Target sequence, a sortase from Vagococcus: MSIPKINKQIKLYEEAEEPYISKGAGYEIPDRIMGKDNVVLAGHDYPELLEDLDQIEMGDKMFVLENNQVFMFEVNSIFKAEEKNVHDLKQIRENQKEPMLTVYTCFGGQNTPIRTVVQAKLVNQEMYQPDNQAMKELFSIKTN

Starting sequence, a 92-residue minibinder: GGGDDDEDEEERRRIVPVRRRDRLRLGEIRNEEDLIEYYVDKFEIALEVALELGISLELILTRFEERFSDPRYANVRRALREKYEEFLRRNQ

Modelled complex:
């Protein structure tokens, strides 16, 4: 996942559990398909990960590279919620009319009761092109 | 009213929409004064959110202080406590 506004490139894992979320972000809801479902990703608010997630603004872009596909999402909802409610809020948990990406993290440290939630709608999907320098830079991919 | 309307109103009470834009970013921190500014601003937002959601303000302070428990962050913790006491006076 790449979030240009905060200059972060974050690896995605199949589960939102340790040790994976110490290294990136993880799928919190199983069996959700990127570009089709409301995919929910959780991660830590570490400086190298999602600490600046609350700096994202409406209309900012978030990108996912998965299975040779580049997904572009546009932010359309940003809010704070209590940690215990993140797991049962319909806005976060349910599939919507359109494909969505939901990303959330702690606000103010791992043990705080507050989460920052960012939601975005799918606005483009295209094949990853290994010879495209802009795509490589977007995901911090190096050539050898 | 009806079921869907009640659920929507309950969910609106369980979130706090974010509209703020002008803050230091992590890459802009150059010294201790910037570090304090960055985290005191985040802390004040957390207190505002906690007030709206009915979360204990003392819990928010405790969690932020725990994050900065190392002795090298004593000035950060002092600034958090000062902001906390200011916030309480302002929101009695």
């Amino acid at each position: 996942m790449s979030i240009p506004k905060i200059n972060k490139q974050i690896k995605l894992y199949e589960e939102a559990e340790e040790p994976y979320i110490s290294k990136g972000a993880g799928y919190e809801i199983p069996d959700r398909i990127m570009g089709k479902d409301n995919v929910v990703l959780a991660g830590h608010d570490y400086p190298e990960l999602l600490e600046d997630l609350d700096q994202i603004e409406m209309g900012d872009k978030m990108f996912v590279l998965e299975n040779n596909q580049v997904f572009m999402f546009e932010v359309n909802s940003i809010f704070k919620a209590e940690e215990k409610n993140v797991h049962d809020l319909k806005q976060i948990r349910e599939n919507q009319k359109e494909p969505m990406l939901t990303v959330y993290t702690c606000f103010g440290g791992q043990n705080t009761p507050i989460r920052t939630v960012v939601q975005a709608k799918l606005v483009n999907q295209e094949m990853y092109q290994p010879d495209n320098q802009a795509m490589k830079e977007l995901f911090s991919i190096k050539t050898n | 009213g009806g079921g869907d309307d009640d659920e929507d109103e309950e969910e609106r009470r369980r979130i706090v929409p974010v509209r703020r834009r002008d803050r230091l970013r992590l890459g802009e921190i150059r010294n201790e004064e910037d570090l304090i500014e960055y985290y005191v601003d985040k802390f004040e937002i957390a207190l505002e959110v906690a007030l709206e959601l009915g979360i204990s303000l003392e819990l928010i302070l405790t969690r932020f202080e725990e994050r900065f428990s190392d002795p090298r962050y004593a000035n950060v913790r002092r600034a958090l406590r000062e902001k906390y006491e200011e916030f309480l006076r302002r929101n009695q």

The target site includes an acidic patch (Glu51, Asp52, Asp54) beside Gln55, a strand spanning Ile78 to Glu82, nearby Leu89 to Gln91, and a largely nonpolar surface around Phe107, Pro113 and Ile114. All structures and outcomes here are computed, and no experiment supports them.

The starting binder is the first working design. Residues belong to the binder unless marked as the target's.

## Mutant 1

Problem: What happens with leucine in place of both Arg23 and Lys42, and tyrosine in place of Leu59?

Solution: Predicted binding weakens greatly. Lys42 originally pairs with target Glu51 and rests against target Phe107. Losing its charge may matter, but the mutant cannot be placed reliably, so the cause is uncertain.

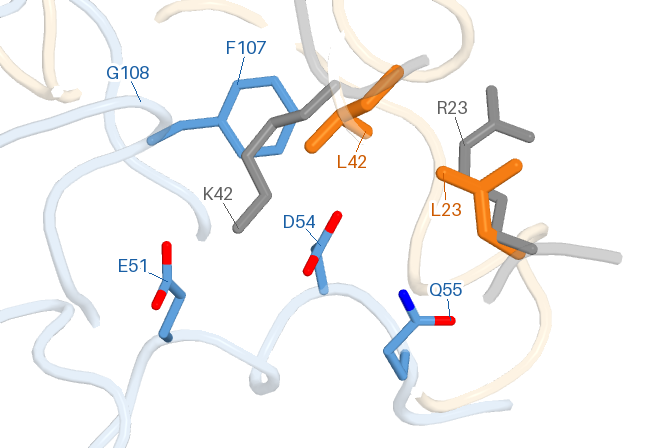
Leucine in place of Lys42 and Arg23, overlaid on the earlier pose near target Glu51, Gln55 and Phe107, with old side chains gray, new ones orange and target residues blue. Only one of the repeated predictions is pictured each time, with dashes for its possible hydrogen bonds; only those that persist from model to model count as bonds in the text.

## Mutant 2

Problem: How do asparagine in place of Glu7 and leucine in place of Arg14 fare?

Solution: Expected affinity is about unchanged. Position 7 loses its salt bridge to target Lys90, and position 14 leaves target Asn85 while keeping target Leu89. Both lost contacts seem dispensable.

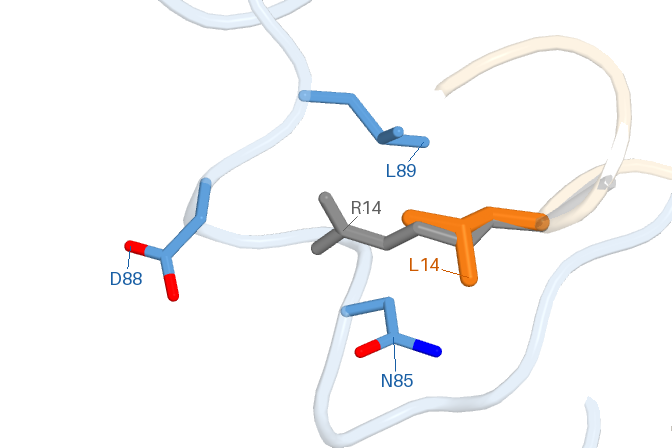
Leucine in place of Arg14, near target Asn85 and Leu89.

## Mutant 3

Problem: What about arginine in place of Glu11, phenylalanine in place of Tyr38 and serine in place of Val49?

Solution: These swaps are expected to hurt. Position 11 releases target Leu89 and Lys90, and Phe38 lacks the hydroxyl that hydrogen-bonds to target Asp52. Ser49 still meets target Lys80 and Ile114, with less nonpolar surface to offer.

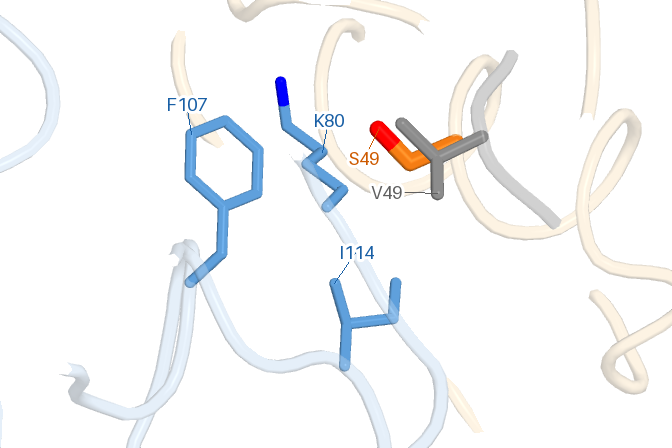
Serine in place of Val49, near target Lys80 and Ile114.

## Mutant 4

Problem: What follows from leucine in place of Glu7, lysine in place of Arg14 and isoleucine in place of Leu26?

Solution: The modelled interaction gets stronger, and this becomes the working design. The contacts do not explain why: the bridge to target Lys90 disappears, while Lys14 retains target Leu89 and Ile26 retains target Pro47 and Asp52.

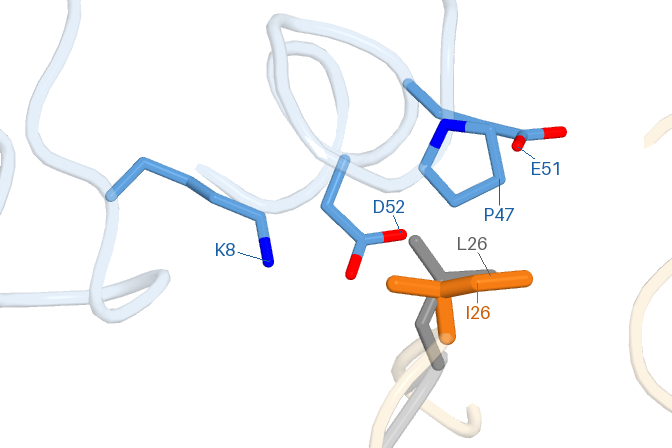
Isoleucine in place of Leu26, near target Pro47 and Asp52.

## Mutant 5

Problem: How do aspartate in place of Val16, methionine in place of Leu59 and histidine in place of Arg63 fare?

Solution: They are predicted to weaken binding. The binder shifts, and loop position 16 loses its backbone hydrogen bond to target Lys80. His63 preserves arginine's contacts and Met59 meets target Pro113, so the loop is the likelier culprit.

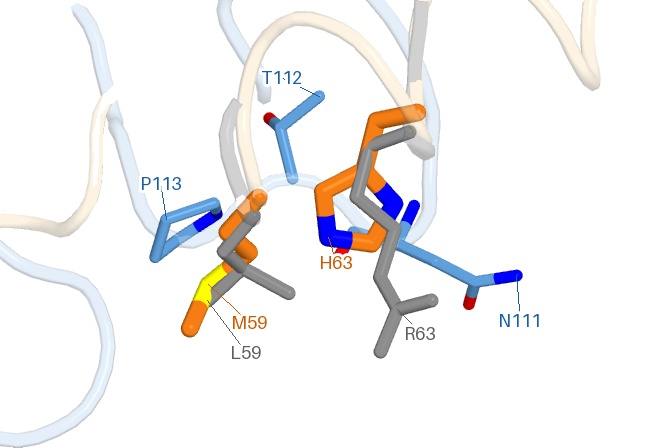
Histidine in place of Arg63 and methionine in place of Leu59, near target Asn111 and Pro113.

## Mutant 6

Problem: What happens with aspartate in place of both Leu7 and Glu9, and isoleucine in place of Val49?

Solution: This is expected to reduce affinity. Neither aspartate holds the target. Ile49 additionally reaches target Phe107, but Val18 loses its backbone bond to target Ile78, perhaps because the added bulk disturbs the fit.

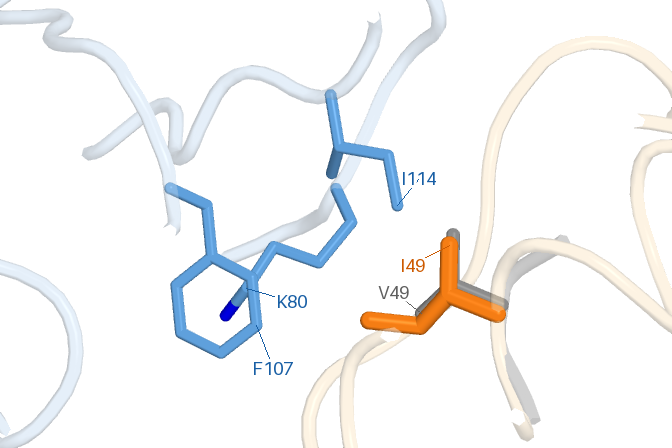
Isoleucine in place of Val49, near target Lys80, Phe107 and Ile114.

## Mutant 7

Problem: What do histidine in place of Leu24 and arginine in place of Tyr39 do?

Solution: Predicted binding hardly moves. His24, like the leucine backbone before it, hydrogen-bonds to target Gln55. Position 39 loses its bond to target Glu51, possibly offset by Lys42 pairing with target Asp54.

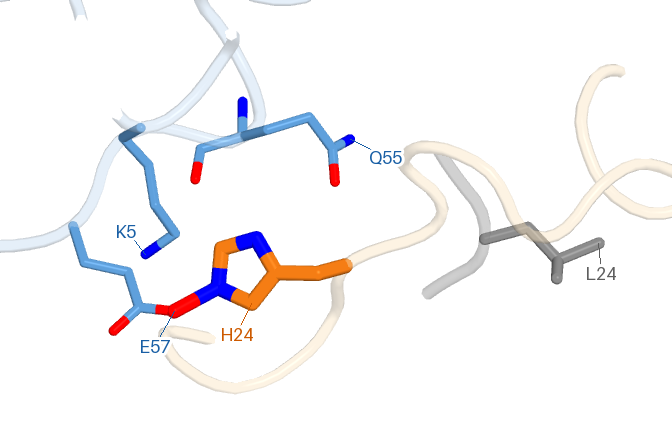
Histidine in place of Leu24 near target Gln55, with the old binder overlaid on the new pose.

## Mutant 8

Problem: What about leucine in place of Ile26 and serine in place of Tyr39?

Solution: The modelled interaction stays similar. Position 26 trades target Pro47 and Asp52 for target Gln55, and the short Ser39 loses target Glu51. Neither Ile26 nor Tyr39 appears essential.

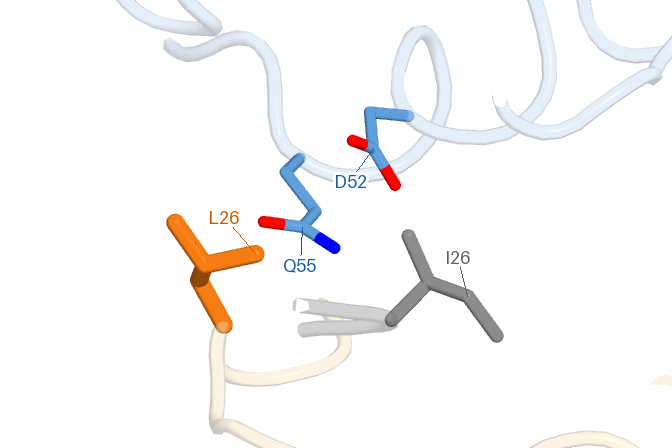
Leucine in place of Ile26 near target Asp52 and Gln55, with the old binder overlaid on the new pose.

## Mutant 9

Problem: How do leucine in place of Asp4 and asparagine in place of Arg67 fare?

Solution: They are expected to enhance affinity, and both enter the working design. Where aspartate has no lasting contact, Leu4 lies against target Ser77, Phe79 and Gln91, plausibly shielding the aromatic ring. In helix 3, position 67 exchanges a salt bridge with target Glu51 for a hydrogen bond to the backbone of target Gly108. Either swap could be responsible.

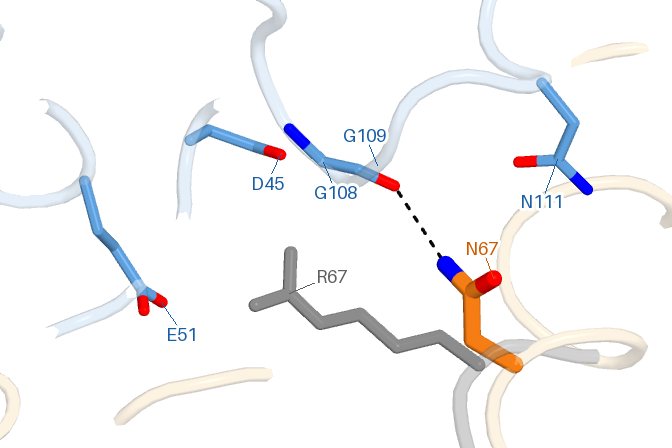
Asparagine in place of Arg67, near target Glu51 and Gly108.

## Mutant 10

Problem: What happens with lysine in place of both Asp22 and Arg63?

Solution: The pair is predicted to strengthen binding and joins the working design. Asp22 sits near the like charge of target Asp54, whereas Lys22 forms a salt bridge with it. This probably explains the gain, since Lys63 merely stays against target Asn111 and Thr112 and loses a hydrogen bond, but neither swap is tested alone.

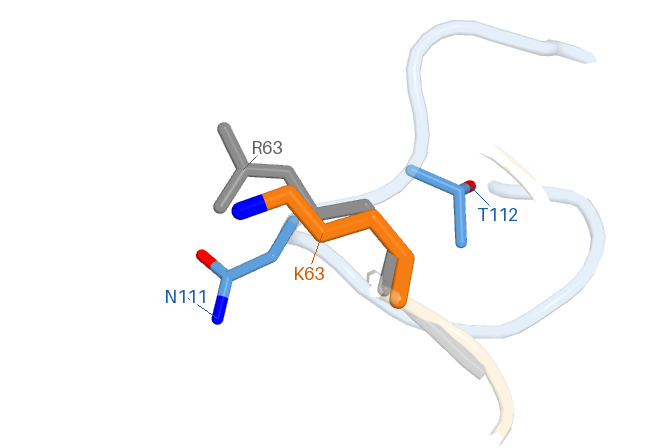
Lysine in place of Arg63, near target Asn111 and Thr112.

## Mutant 11

Problem: What follows from glutamate in place of Lys22 and tyrosine in place of Ile60?

Solution: The modelled interaction gets weaker. Tyr60 adds a hydrogen bond to the backbone of target Phe107, but Glu22 forfeits the bridge to target Asp54, and Arg21 loses contacts too. The acidic patch seems to prefer a positive partner.

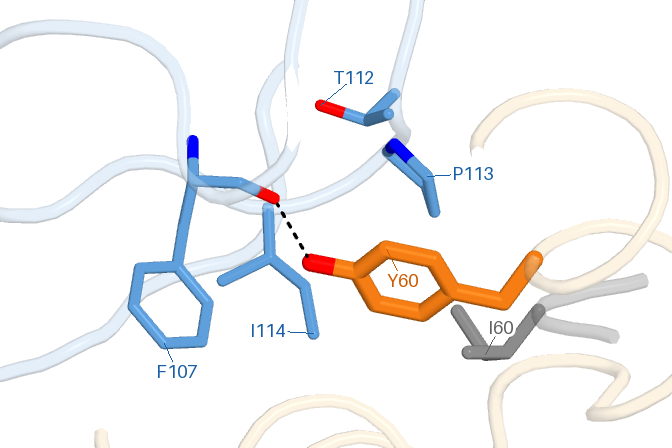
Tyrosine in place of Ile60, near target Phe107 and Pro113.

## Mutant 12

Problem: What do alanine in place of Glu11 and phenylalanine in place of Arg25 do?

Solution: Little change in affinity is expected. Ala11 gives up hydrogen bonds to the backbone of target Lys90 and Gln91. Phe25 removes both a hydrogen bond and a like-charge approach to target Lys5, settling against target Ile6, Asp52 and Gln55. Gains and losses may cancel.

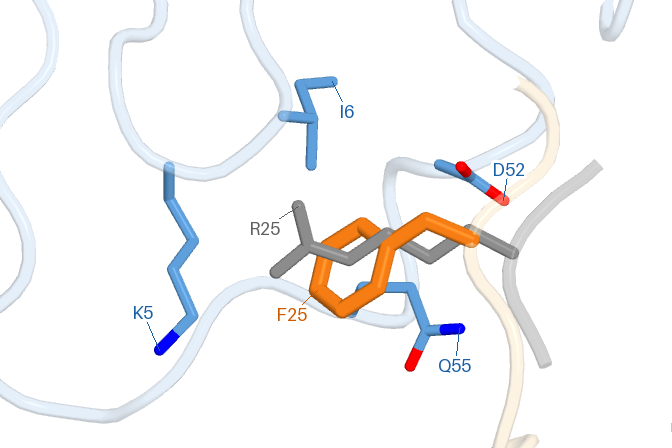
Phenylalanine in place of Arg25, near target Lys5, Ile6 and Gln55.

## Mutant 13

Problem: What about methionine in place of Leu4 and leucine in place of Val49?

Solution: Predicted affinity falls sharply. Met4 keeps only target Phe79, while Leu49 adds target Phe107, as Ile49 does in mutant 6. Shape may matter at both positions, though these modest contact changes hardly explain so large a drop.

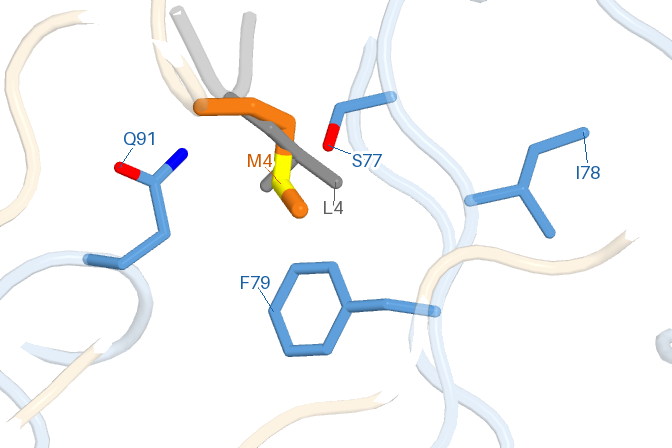
Methionine in place of Leu4, near target Ser77, Phe79 and Gln91.

## Mutant 14

Problem: What happens with isoleucine in place of both Arg21 and Leu24?

Solution: Modelled binding holds about level. Ile21 still touches target Gln55 and Glu57, suggesting that arginine's hydrogen bond to the backbone of target Ile56 is optional. Position 24 only grazes target Gln55 either way.

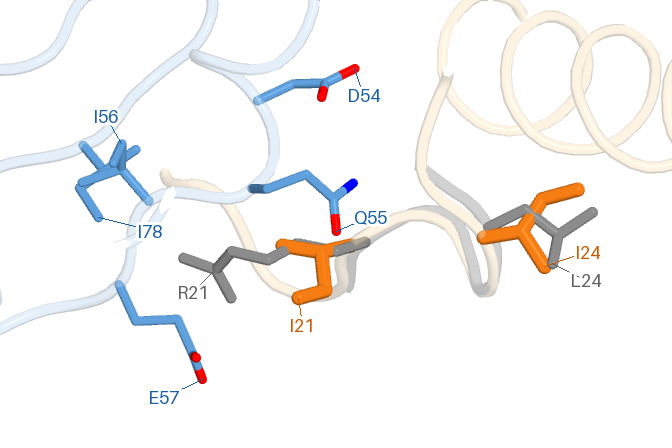
Isoleucine in place of Arg21 and Leu24, near target Gln55 and Glu57.

## Mutant 15

Problem: How do glutamate in place of Val16 and methionine in place of Arg21 fare?

Solution: They are expected to make little difference. Met21 retains only target Gln55. Unlike Asp16 in mutant 5, Glu16 preserves the backbone bond to target Lys80, so negative charge here seems tolerable when that pairing survives.

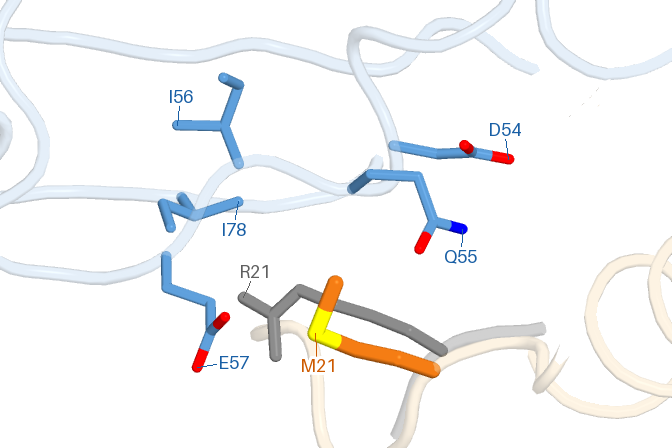
Methionine in place of Arg21, near target Gln55 and Glu57.

## Mutant 16

Problem: What follows from asparagine in place of Gly1, methionine in place of Ile45 and tyrosine in place of Leu53?

Solution: They are expected to hurt badly, and no reliable pose emerges. In the working design Gly1 is free of the target, while Ile45 and Leu53 of helix 2 meet target Phe107 and Ala81 respectively. Longer or bulkier side chains may not fit there.

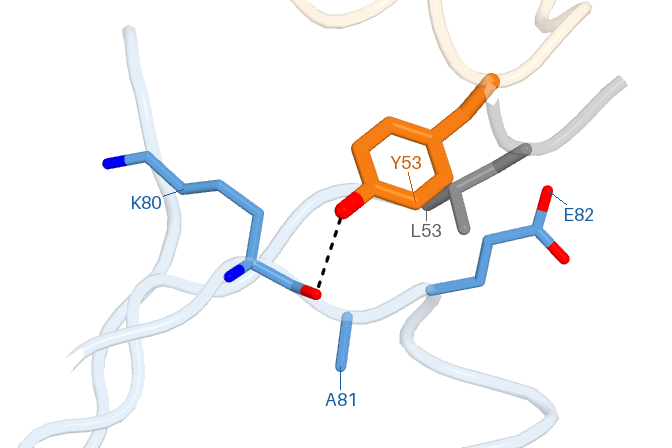
Tyrosine in place of Leu53, near target Ala81.

## Mutant 17

Problem: What do phenylalanine in place of Leu4 and proline in place of Arg25 do?

Solution: Binding is predicted to weaken. Phe4 leaves the patch around target Phe79 and just brushes target Gln96. Pro25 loses target Lys5 and Gln55, and its ring may also constrain the loop.

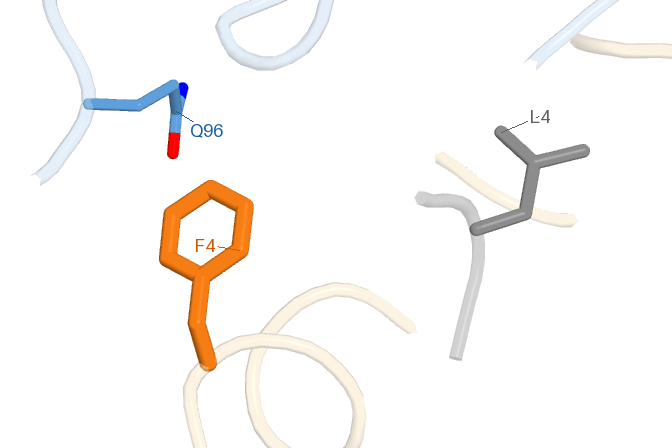
Phenylalanine in place of Leu4 near target Gln96, with the old binder overlaid on the new pose.

## Mutant 18

Problem: What about isoleucine in place of Leu4, glutamate in place of Ile15 and tyrosine in place of Val16?

Solution: The swaps are expected to reduce affinity. The binder shifts, positions 4 and 15 both release target Phe79, and the backbone bond from position 16 to target Lys80 breaks. A looser hold on this strand is the likely cause.

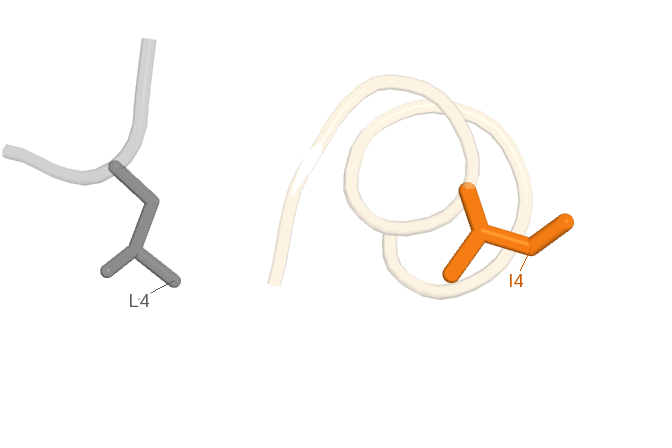
Isoleucine in place of Leu4, with the old binder overlaid on the new pose and no target residue near enough to draw.

## The resulting design

The best design is mutant 10, which also carries the swaps of mutants 4 and 9 and is predicted to bind far more strongly than the start, with a confidently modelled interface.

Its sequence: GGGLDDLDEEERRKIVPVRRRKRLRIGEIRNEEDLIEYYVDKFEIALEVALELGISLELILTKFEENFSDPRYANVRRALREKYEEFLRRNQ

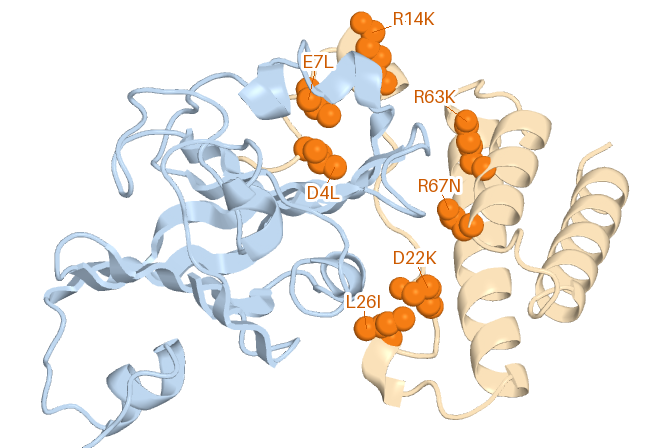
The final complex, with the target pale blue, the binder pale orange and side chains that differ from the start as orange spheres.

## What this target wants

Along the target's strand, the predictions favor nonpolar Leu4 and Ile15 against target Phe79, and backbone hydrogen bonds from positions 16 and 18 to target Lys80 and Ile78. Near the acidic patch they favor positive side chains, with Lys22 facing target Asp54 and Lys42 facing target Glu51. The aliphatic Ile45, Val49, Leu53 and Ile60 cover target Phe107, Ile114, Ala81 and Pro113, while polar Asn67 reaches the backbone of target Gly108. Positions 14, 21, 24 and 39 appear more forgiving.

The predictions argue against an acid at position 22, removing the charge at 42, adding bulk to the contact face of helix 2, or disturbing the backbone pairing. Every mutant replacing Leu4 or Val49 is predicted to bind less well, even with a similar side chain. Because swaps always come in groups, these preferences for individual positions remain inferences.